The target is a type II toxin-antitoxin system HicB family antitoxin from Bacteroidia.

Target sequence: MKVIEAVIERAKDGTYSVYCRNEPFSGMGDTPESAKTNMIEAMQFHKEGCIEDGKEYPTFLDNEFEIG

Starting nanobody, numbered sequentially along the chain: QVQLQESGGGLVQAGGSLRLSCAASGNISRIFIRGWYRQAPGKERELVASIFRGGSTIYADSVKGRFTISRDNAKNTVYLQMNSLKPEDTAVYYCAAVAFDSDSPYYDYRGAEAYWGQGTQVTVSS

Predicted starting complex, target first:
């Protein structure tokens, strides 16, 4: 199980952003939890698009991982 | 590869309502996020509301309870229902879309690359 380190920040507009420290993913949401959930959805969407186009994507997306 | 066309802006009295529309065309299957931003003169462009491919929504605090983002997938159109309008809501409203990019998977688009519409003016008179 790989743990993806992330930072959650609250923006001036009251929404939340999540940024991965060592991976090129981010997300946003109305709560810290929804920001993470939305980022995981974005990661899945990215993997799907890369597969469709025959492009490489970060290998952790092929395995179980947690956002920490 | 994505084109966005906004409509529905105009002049309205405080307390009134408007509904903005944003029709998308082109490679729309690759869109992950659509949303609305606004920019008043002399101010930075700010997030208003976003809707994700999976249906999740996000609103800036300044519009929660008053604005509703929704979509009609059959028409490839996103809507912003704006109720209880205030003079502070006066701005150019922009539709934005973030699409798949194999090289740039950033989906917090406050500063990320996005496709943008031309903008539609909303003016709320007191």
């Amino acid at each position: 199980m790989k743990v993806i380190e992330a930072v959650i920040e609250r923006a001036k507009d009251g929404t939340y952003s999540v940024y991965c420290r060592n991976e090129p993913f981010s997300g946003m949401g109305d709560t810290p939890e929804s920001a993470k959930t939305n980022m995981i959805e974005a990661m899945q969407f990215h993997k799907e698009g890369c597969i469709e186009d025959g492009k490489e994507y970060p290998t952790f997306l092929d395995n179980e991982f947690e956002i920490g | 590869q994505v084109q966005l066309q906004e409509s529905g802006g105009g002049l309205v009295q405080a307390g009134g309502s408007l509904r903005l529309s944003c029709a998308a065309s082109g490679n729309i299957s690759r869109i992950f996020i659509r949303g609305w931003y606004r920019q008043a003169p002399g101010k930075e462009r700010e997030l208003v509301a976003s809707i994700f491919r999976g249906g999740s929504t996000i609103y800036a605090d300044s519009v929660k309870g008053r604005f509703t983002i929704s979509r009609d997938n059959a028409k490839n159109t996103v809507y912003l229902q704006m109720n209880s309008l205030k003079p502070e809501d006066t701005a150019v409203y922009y539709c934005a879309a973030v699409a798949f990019d194999s090289d740039s998977p950033y989906y917090d688009y406050r500063g990320a690359e996005a496709y943008w519409g031309q903008g539609t003016q909303v003016t709320v008179s007191s």

All structures and effects on binding are computed rather than measured, so they may be mistaken.

## Variant 1

F32R+P105I ranks far worse than the starting design, our first reference. In the reference, binder Phe32 rests against target Glu41, Ala42 and Phe45, and binder Pro105 against target Pro24, Phe25 and His46. The variant cannot be placed reliably. Burying a charge on a largely nonpolar helix face or losing proline's rigidity could each be responsible.

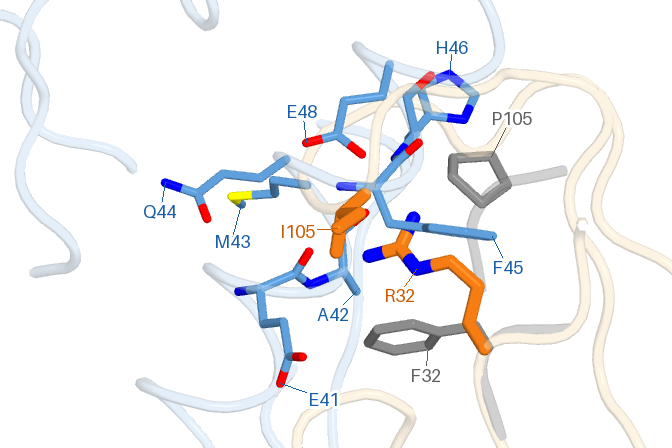
F32R+P105I laid onto the reference pose, with old side chains gray, new ones orange and target residues, including Glu41, Ala42 and Phe45, blue. In every panel, a dashed line is a polar contact in that particular model; the text goes by what most predictions agree on, which may be fewer bonds.

## Variant 2

With S29L+R30N, predicted affinity decreases sharply. Binder Ser29 only grazes target Phe45, but binder Arg30 forms salt bridges with target Glu52 and Asp53. Neutral asparagine cannot replace that charge pairing, a plausible cause, although the variant gives no dependable pose to inspect.

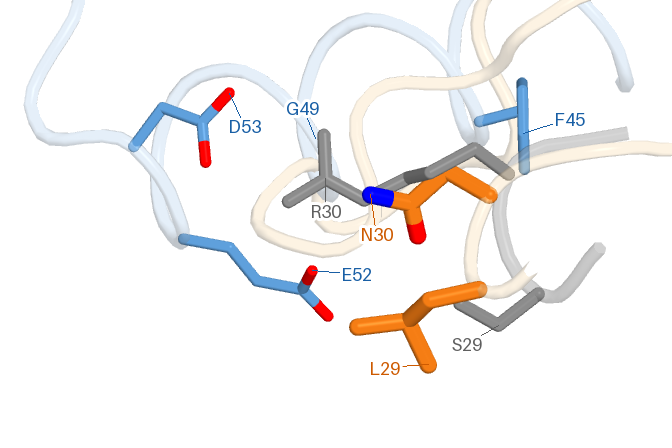
S29L+R30N laid onto the reference pose, near target Phe45, Glu52 and Asp53.

## Variant 3

I58M+D101N improves predicted binding and becomes the reference. Binder Met58 keeps isoleucine's contacts with target Thr15, Met28 and Gly29 but leaves Asp30, while binder residue 101 still only brushes target His46. Nearby, binder Tyr107 gains contact with target His46, and binder Tyr109 with target Met28. Flexible methionine may fit the target strand better, but neither edit is tested alone.

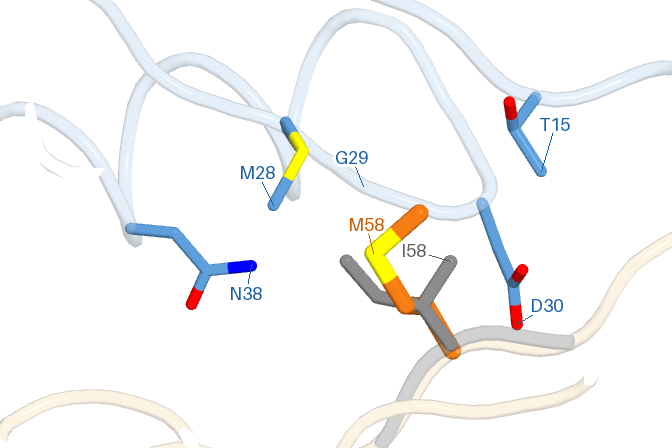
I58M beside target Thr15, Met28, Gly29 and Asp30.

## Variant 4

M58N+S102P is predicted to be harmful. The shorter, polar Asn58 of the binder touches target Gly29 and Asp30 but gives up Thr15 and Met28, and binder Asp108 also loses target Met28. Proline keeps serine's contact with target Lys55, so suspicion falls on the lost strand packing.

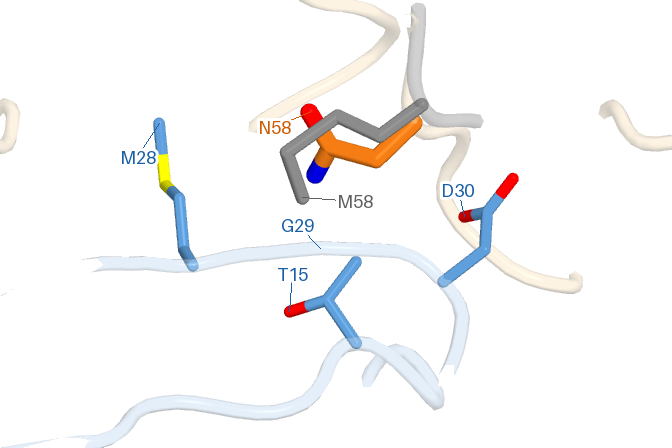
M58N with target Thr15, Met28, Gly29 and Asp30.

## Variant 5

The calculation disfavors M58N+R110K. Binder Asn58 again lets go of target Thr15 and Met28. Binder Arg110 hydrogen-bonds to target Tyr19, whereas lysine finds no lasting partner. Either loss could matter, though M58N is the edit shared with variant 4.

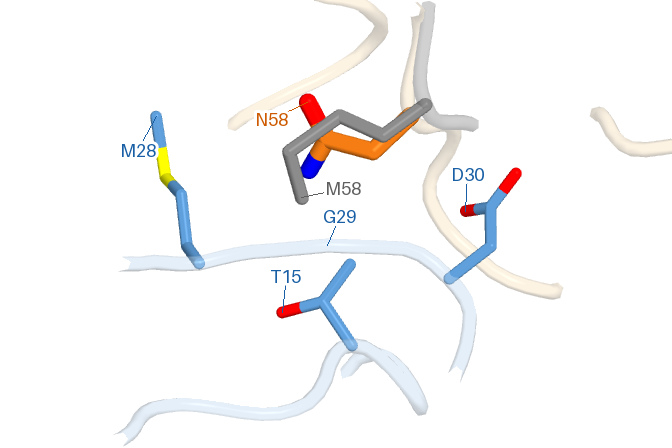
M58N next to target Thr15, Met28, Gly29 and Asp30.

## Variant 6

D108Q+Y109N leaves predicted binding essentially unchanged, so the reference stays. Binder Gln108 trades aspartate's hydrogen bond to target Ser26 for bonds to the target backbone at Met28 and Asn38. Meanwhile, binder Asn109 loses tyrosine's packing against target Met28. Gains and losses may cancel.

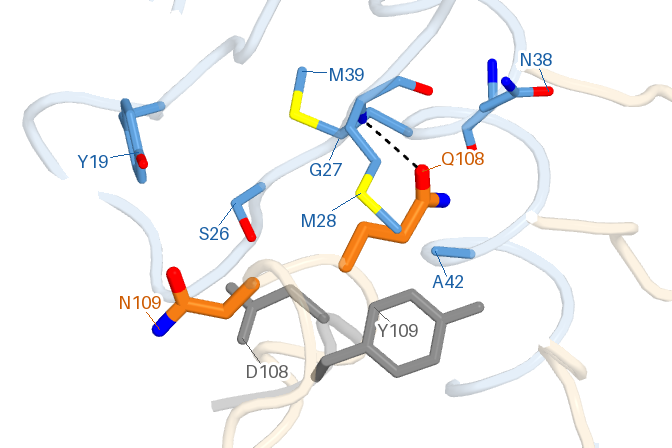
D108Q+Y109N among target Tyr19, Ser26, Gly27, Met28 and Asn38.

## Variant 7

S56K+P105S greatly reduces predicted binding. The edits remove the binder serine that hydrogen-bonds to target Asn38 and the proline lying against target Pro24, Phe25 and His46. No trustworthy pose emerges. Variant 1 also replaces binder Pro105, which suggests that its rigid, nonpolar ring matters without isolating its effect.

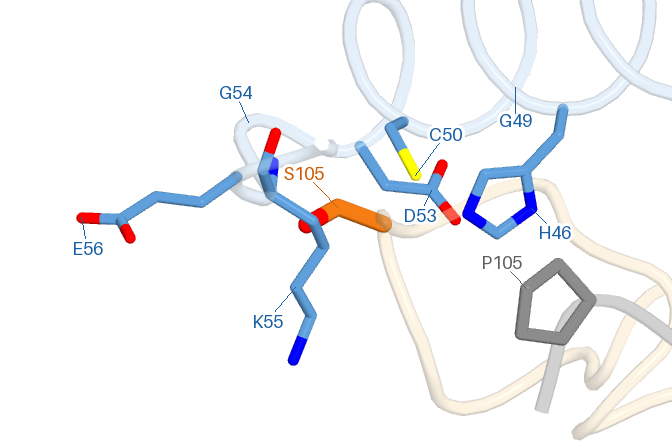
P105S laid onto the reference pose, with target His46, Cys50, Asp53 and Lys55.

## Variant 8

F32L+Y59A is predicted to be harmless, but is not kept. Binder Leu32 covers target Glu41, Ala42 and Phe45 as phenylalanine does, so an aromatic ring seems unnecessary. Binder residue 59 bonds to target Asp30 through its backbone, which alanine also provides.

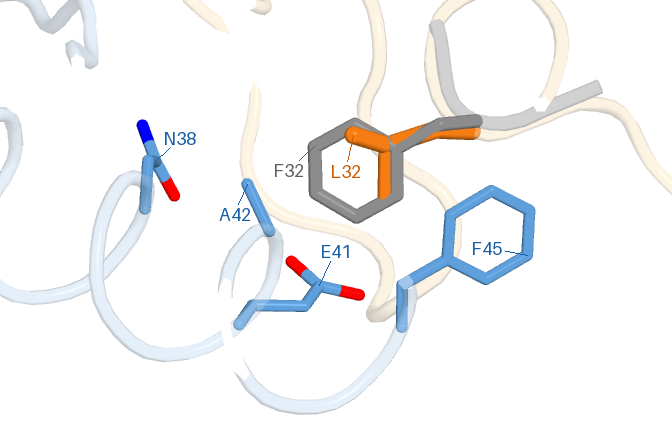
F32L facing target Glu41, Ala42 and Phe45.

## Variant 9

S102P+Y106G ranks about level with the reference, which stays. Binder Pro102 still meets target Lys55, while binder Gly106 gives up tyrosine's packing against target Pro24 and Phe25. That ring appears dispensable, and the tolerance of proline points again to M58N in variant 4.

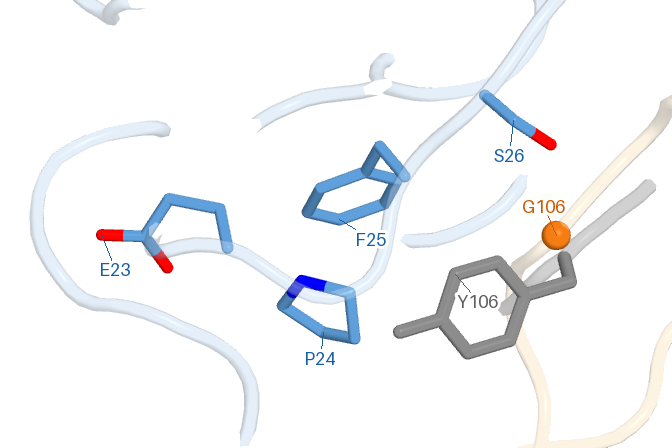
Y106G near target Pro24, Phe25 and Ser26.

## Variant 10

Predicted affinity decreases steeply with R53Y+M58N. Binder Tyr53 keeps arginine's contact with target Phe45, but binder Asn58 and Asp108 both lose target Met28. The drop exceeds those of earlier M58N variants, so R53Y may add a cost that the contacts do not clearly explain.

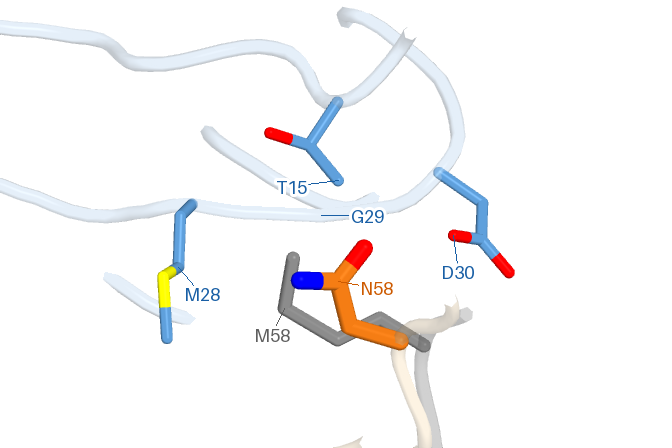
M58N alongside target Thr15, Met28, Gly29 and Asp30.

## Variant 11

Y109N+R110Q makes little difference to predicted binding and is not carried forward. This time binder Asn109 retains contact with target Met28, while binder Gln110 loses arginine's hydrogen bond to target Tyr19. That bond seems expendable, further implicating M58N in variant 5.

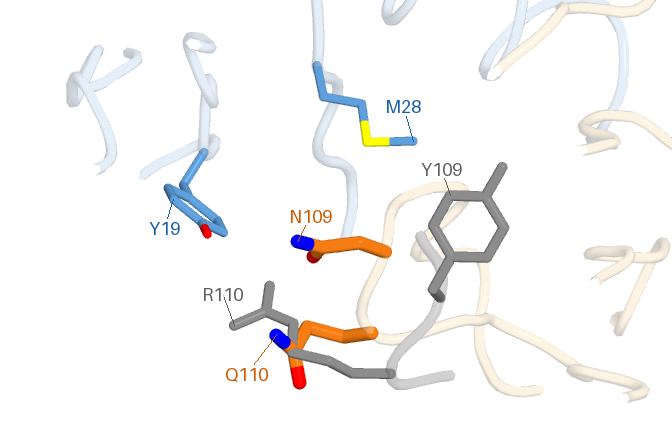
Y109N+R110Q with target Tyr19 and Met28.

## Variant 12

I33V+F100I is favored by the calculation and becomes the reference. Binder Phe100 lies against target Phe45, His46, Gly49 and Cys50, whereas isoleucine sits over Ala42, Phe45 and His46. Binder Arg30 gains contact with target Phe45 while losing Asp53, and binder Ser102 shifts from target Lys55 to Cys50 and Asp53.

A smaller hydrophobe may let the loops settle against the helix. Binder Val33 has no steady target contact but could contribute indirectly, so the credit belongs to the pair.

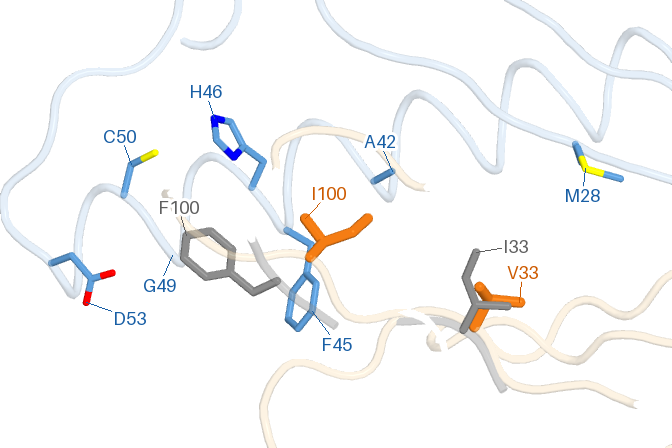
I33V+F100I with target Met28, Ala42, Phe45, His46, Gly49 and Cys50.

## Variant 13

T57R+S102W ranks worse. Binder residue 57 only skims target Asp30 before and after. Binder Trp102 keeps serine's partners and adds target Phe45 and Gly49, yet binder Met58 loses target Asp30 and binder Tyr106 loses target Phe25. Added bulk may disturb the fit elsewhere.

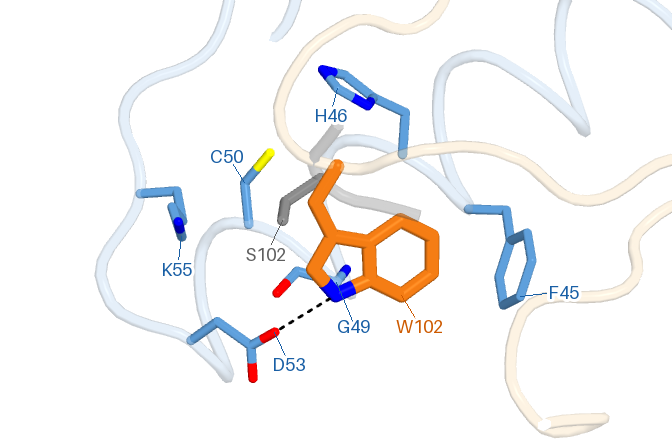
S102W beside target Phe45, Gly49, Cys50 and Asp53.

## Variant 14

R30A+F32Y is predicted to be very harmful. Binder Ala30 loses arginine's salt bridge to target Glu52 and its hydrogen bond to the backbone of target Phe45. Binder Tyr32 keeps its packing and adds hydrogen bonds to target Asn38 and Glu41. Together with variant 2, this suggests that Arg30 matters, although burying tyrosine's hydroxyl could also cost something.

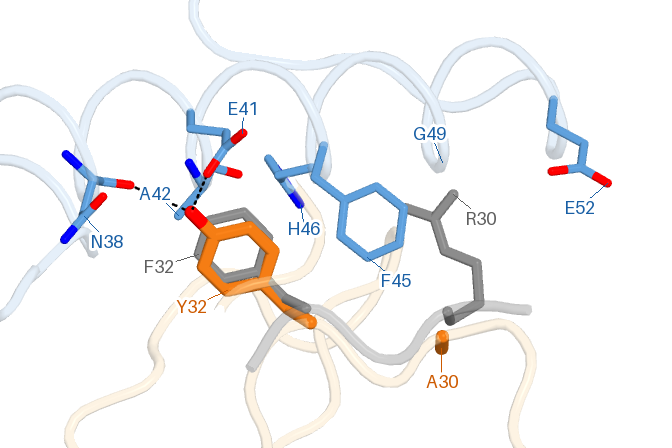
R30A+F32Y with target Asn38, Glu41, Phe45 and Glu52.

## Variant 15

Predicted affinity holds roughly steady with S56R+Y107F, and the reference remains. Binder Arg56 preserves the hydrogen bond to target Asn38 and adds a salt bridge to target Glu41. Binder Phe107 keeps its backbone bond to target Ser26 but, lacking a hydroxyl, loses the bond to the backbone of target Met28. These changes may offset each other. Tolerance of a positive charge at 56 also makes P105S the likelier cause in variant 7.

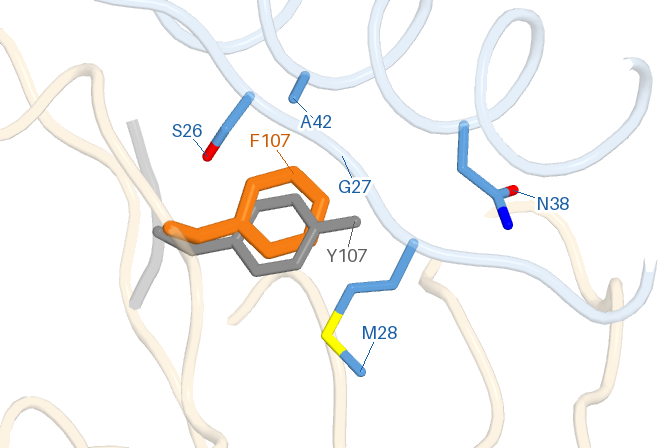
Y107F near target Ser26, Gly27, Met28 and Ala42.

## Variant 16

M58N+S102P, repeated on the current reference, ranks far worse. Binder Met58 touches target Met28, Gly29 and Asp30, and binder Ser102 hydrogen-bonds to target Asp53, but neither replacement holds a steady contact. The penalty is larger than in variant 4, perhaps because serine now makes a bond that proline cannot donate. An edit's effect can depend on the design that receives it.

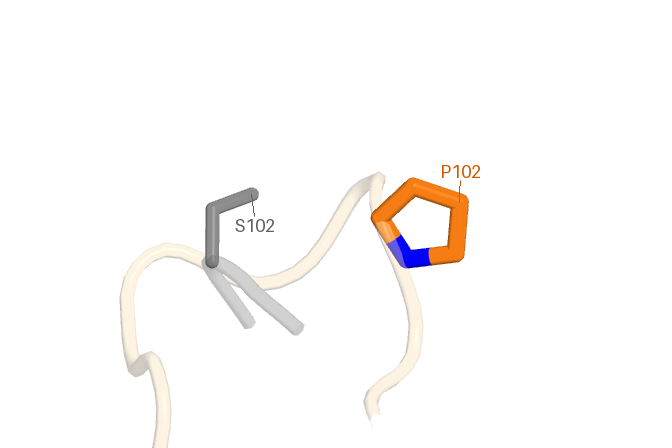
S102P, with the reference binder laid onto the variant's pose.

## What this target wants

The best design overall is variant 12, which carries I33V+I58M+F100I+D101N and ranks better than the start, with a confidently predicted interface.

Final sequence: QVQLQESGGGLVQAGGSLRLSCAASGNISRIFVRGWYRQAPGKERELVASIFRGGSTMYADSVKGRFTISRDNAKNTVYLQMNSLKPEDTAVYYCAAVAINSDSPYYDYRGAEAYWGQGTQVTVSS

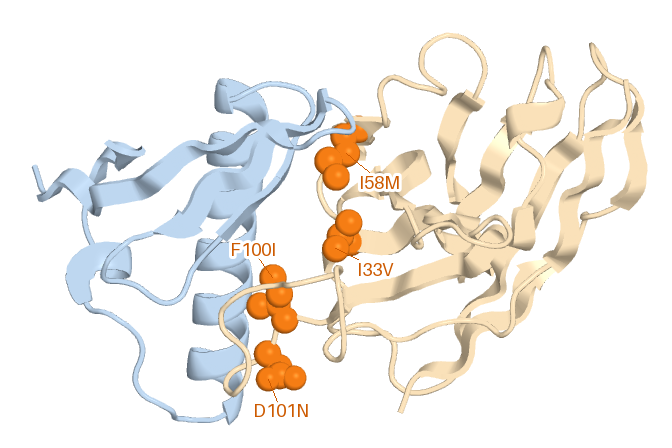
The final complex, with the target pale blue, the binder pale orange and side chains that differ from the start as orange spheres.

Against the target helix around Ala42, Phe45 and His46, the predictions favor nonpolar binder side chains: phenylalanine or leucine at 32, isoleucine at 100 (tested with Val33), and proline at 105. They also favor binder Arg30, long and positive, reaching target Glu52. Over the target strand at Met28 and Gly29, they favor a hydrophobic binder residue 58, with methionine (tested with Asn101) doing best. In the final design, small, polar serine suits binder position 102.

Binder positions 56, 59 and 106 to 110 each accept some substitution with little predicted change. The calculation disfavors variants that place asparagine at 58, replace Arg30 or Pro105, put arginine at 32, or give the final design tryptophan or proline at 102. Because all edits come in pairs, these preferences at single positions remain inferences.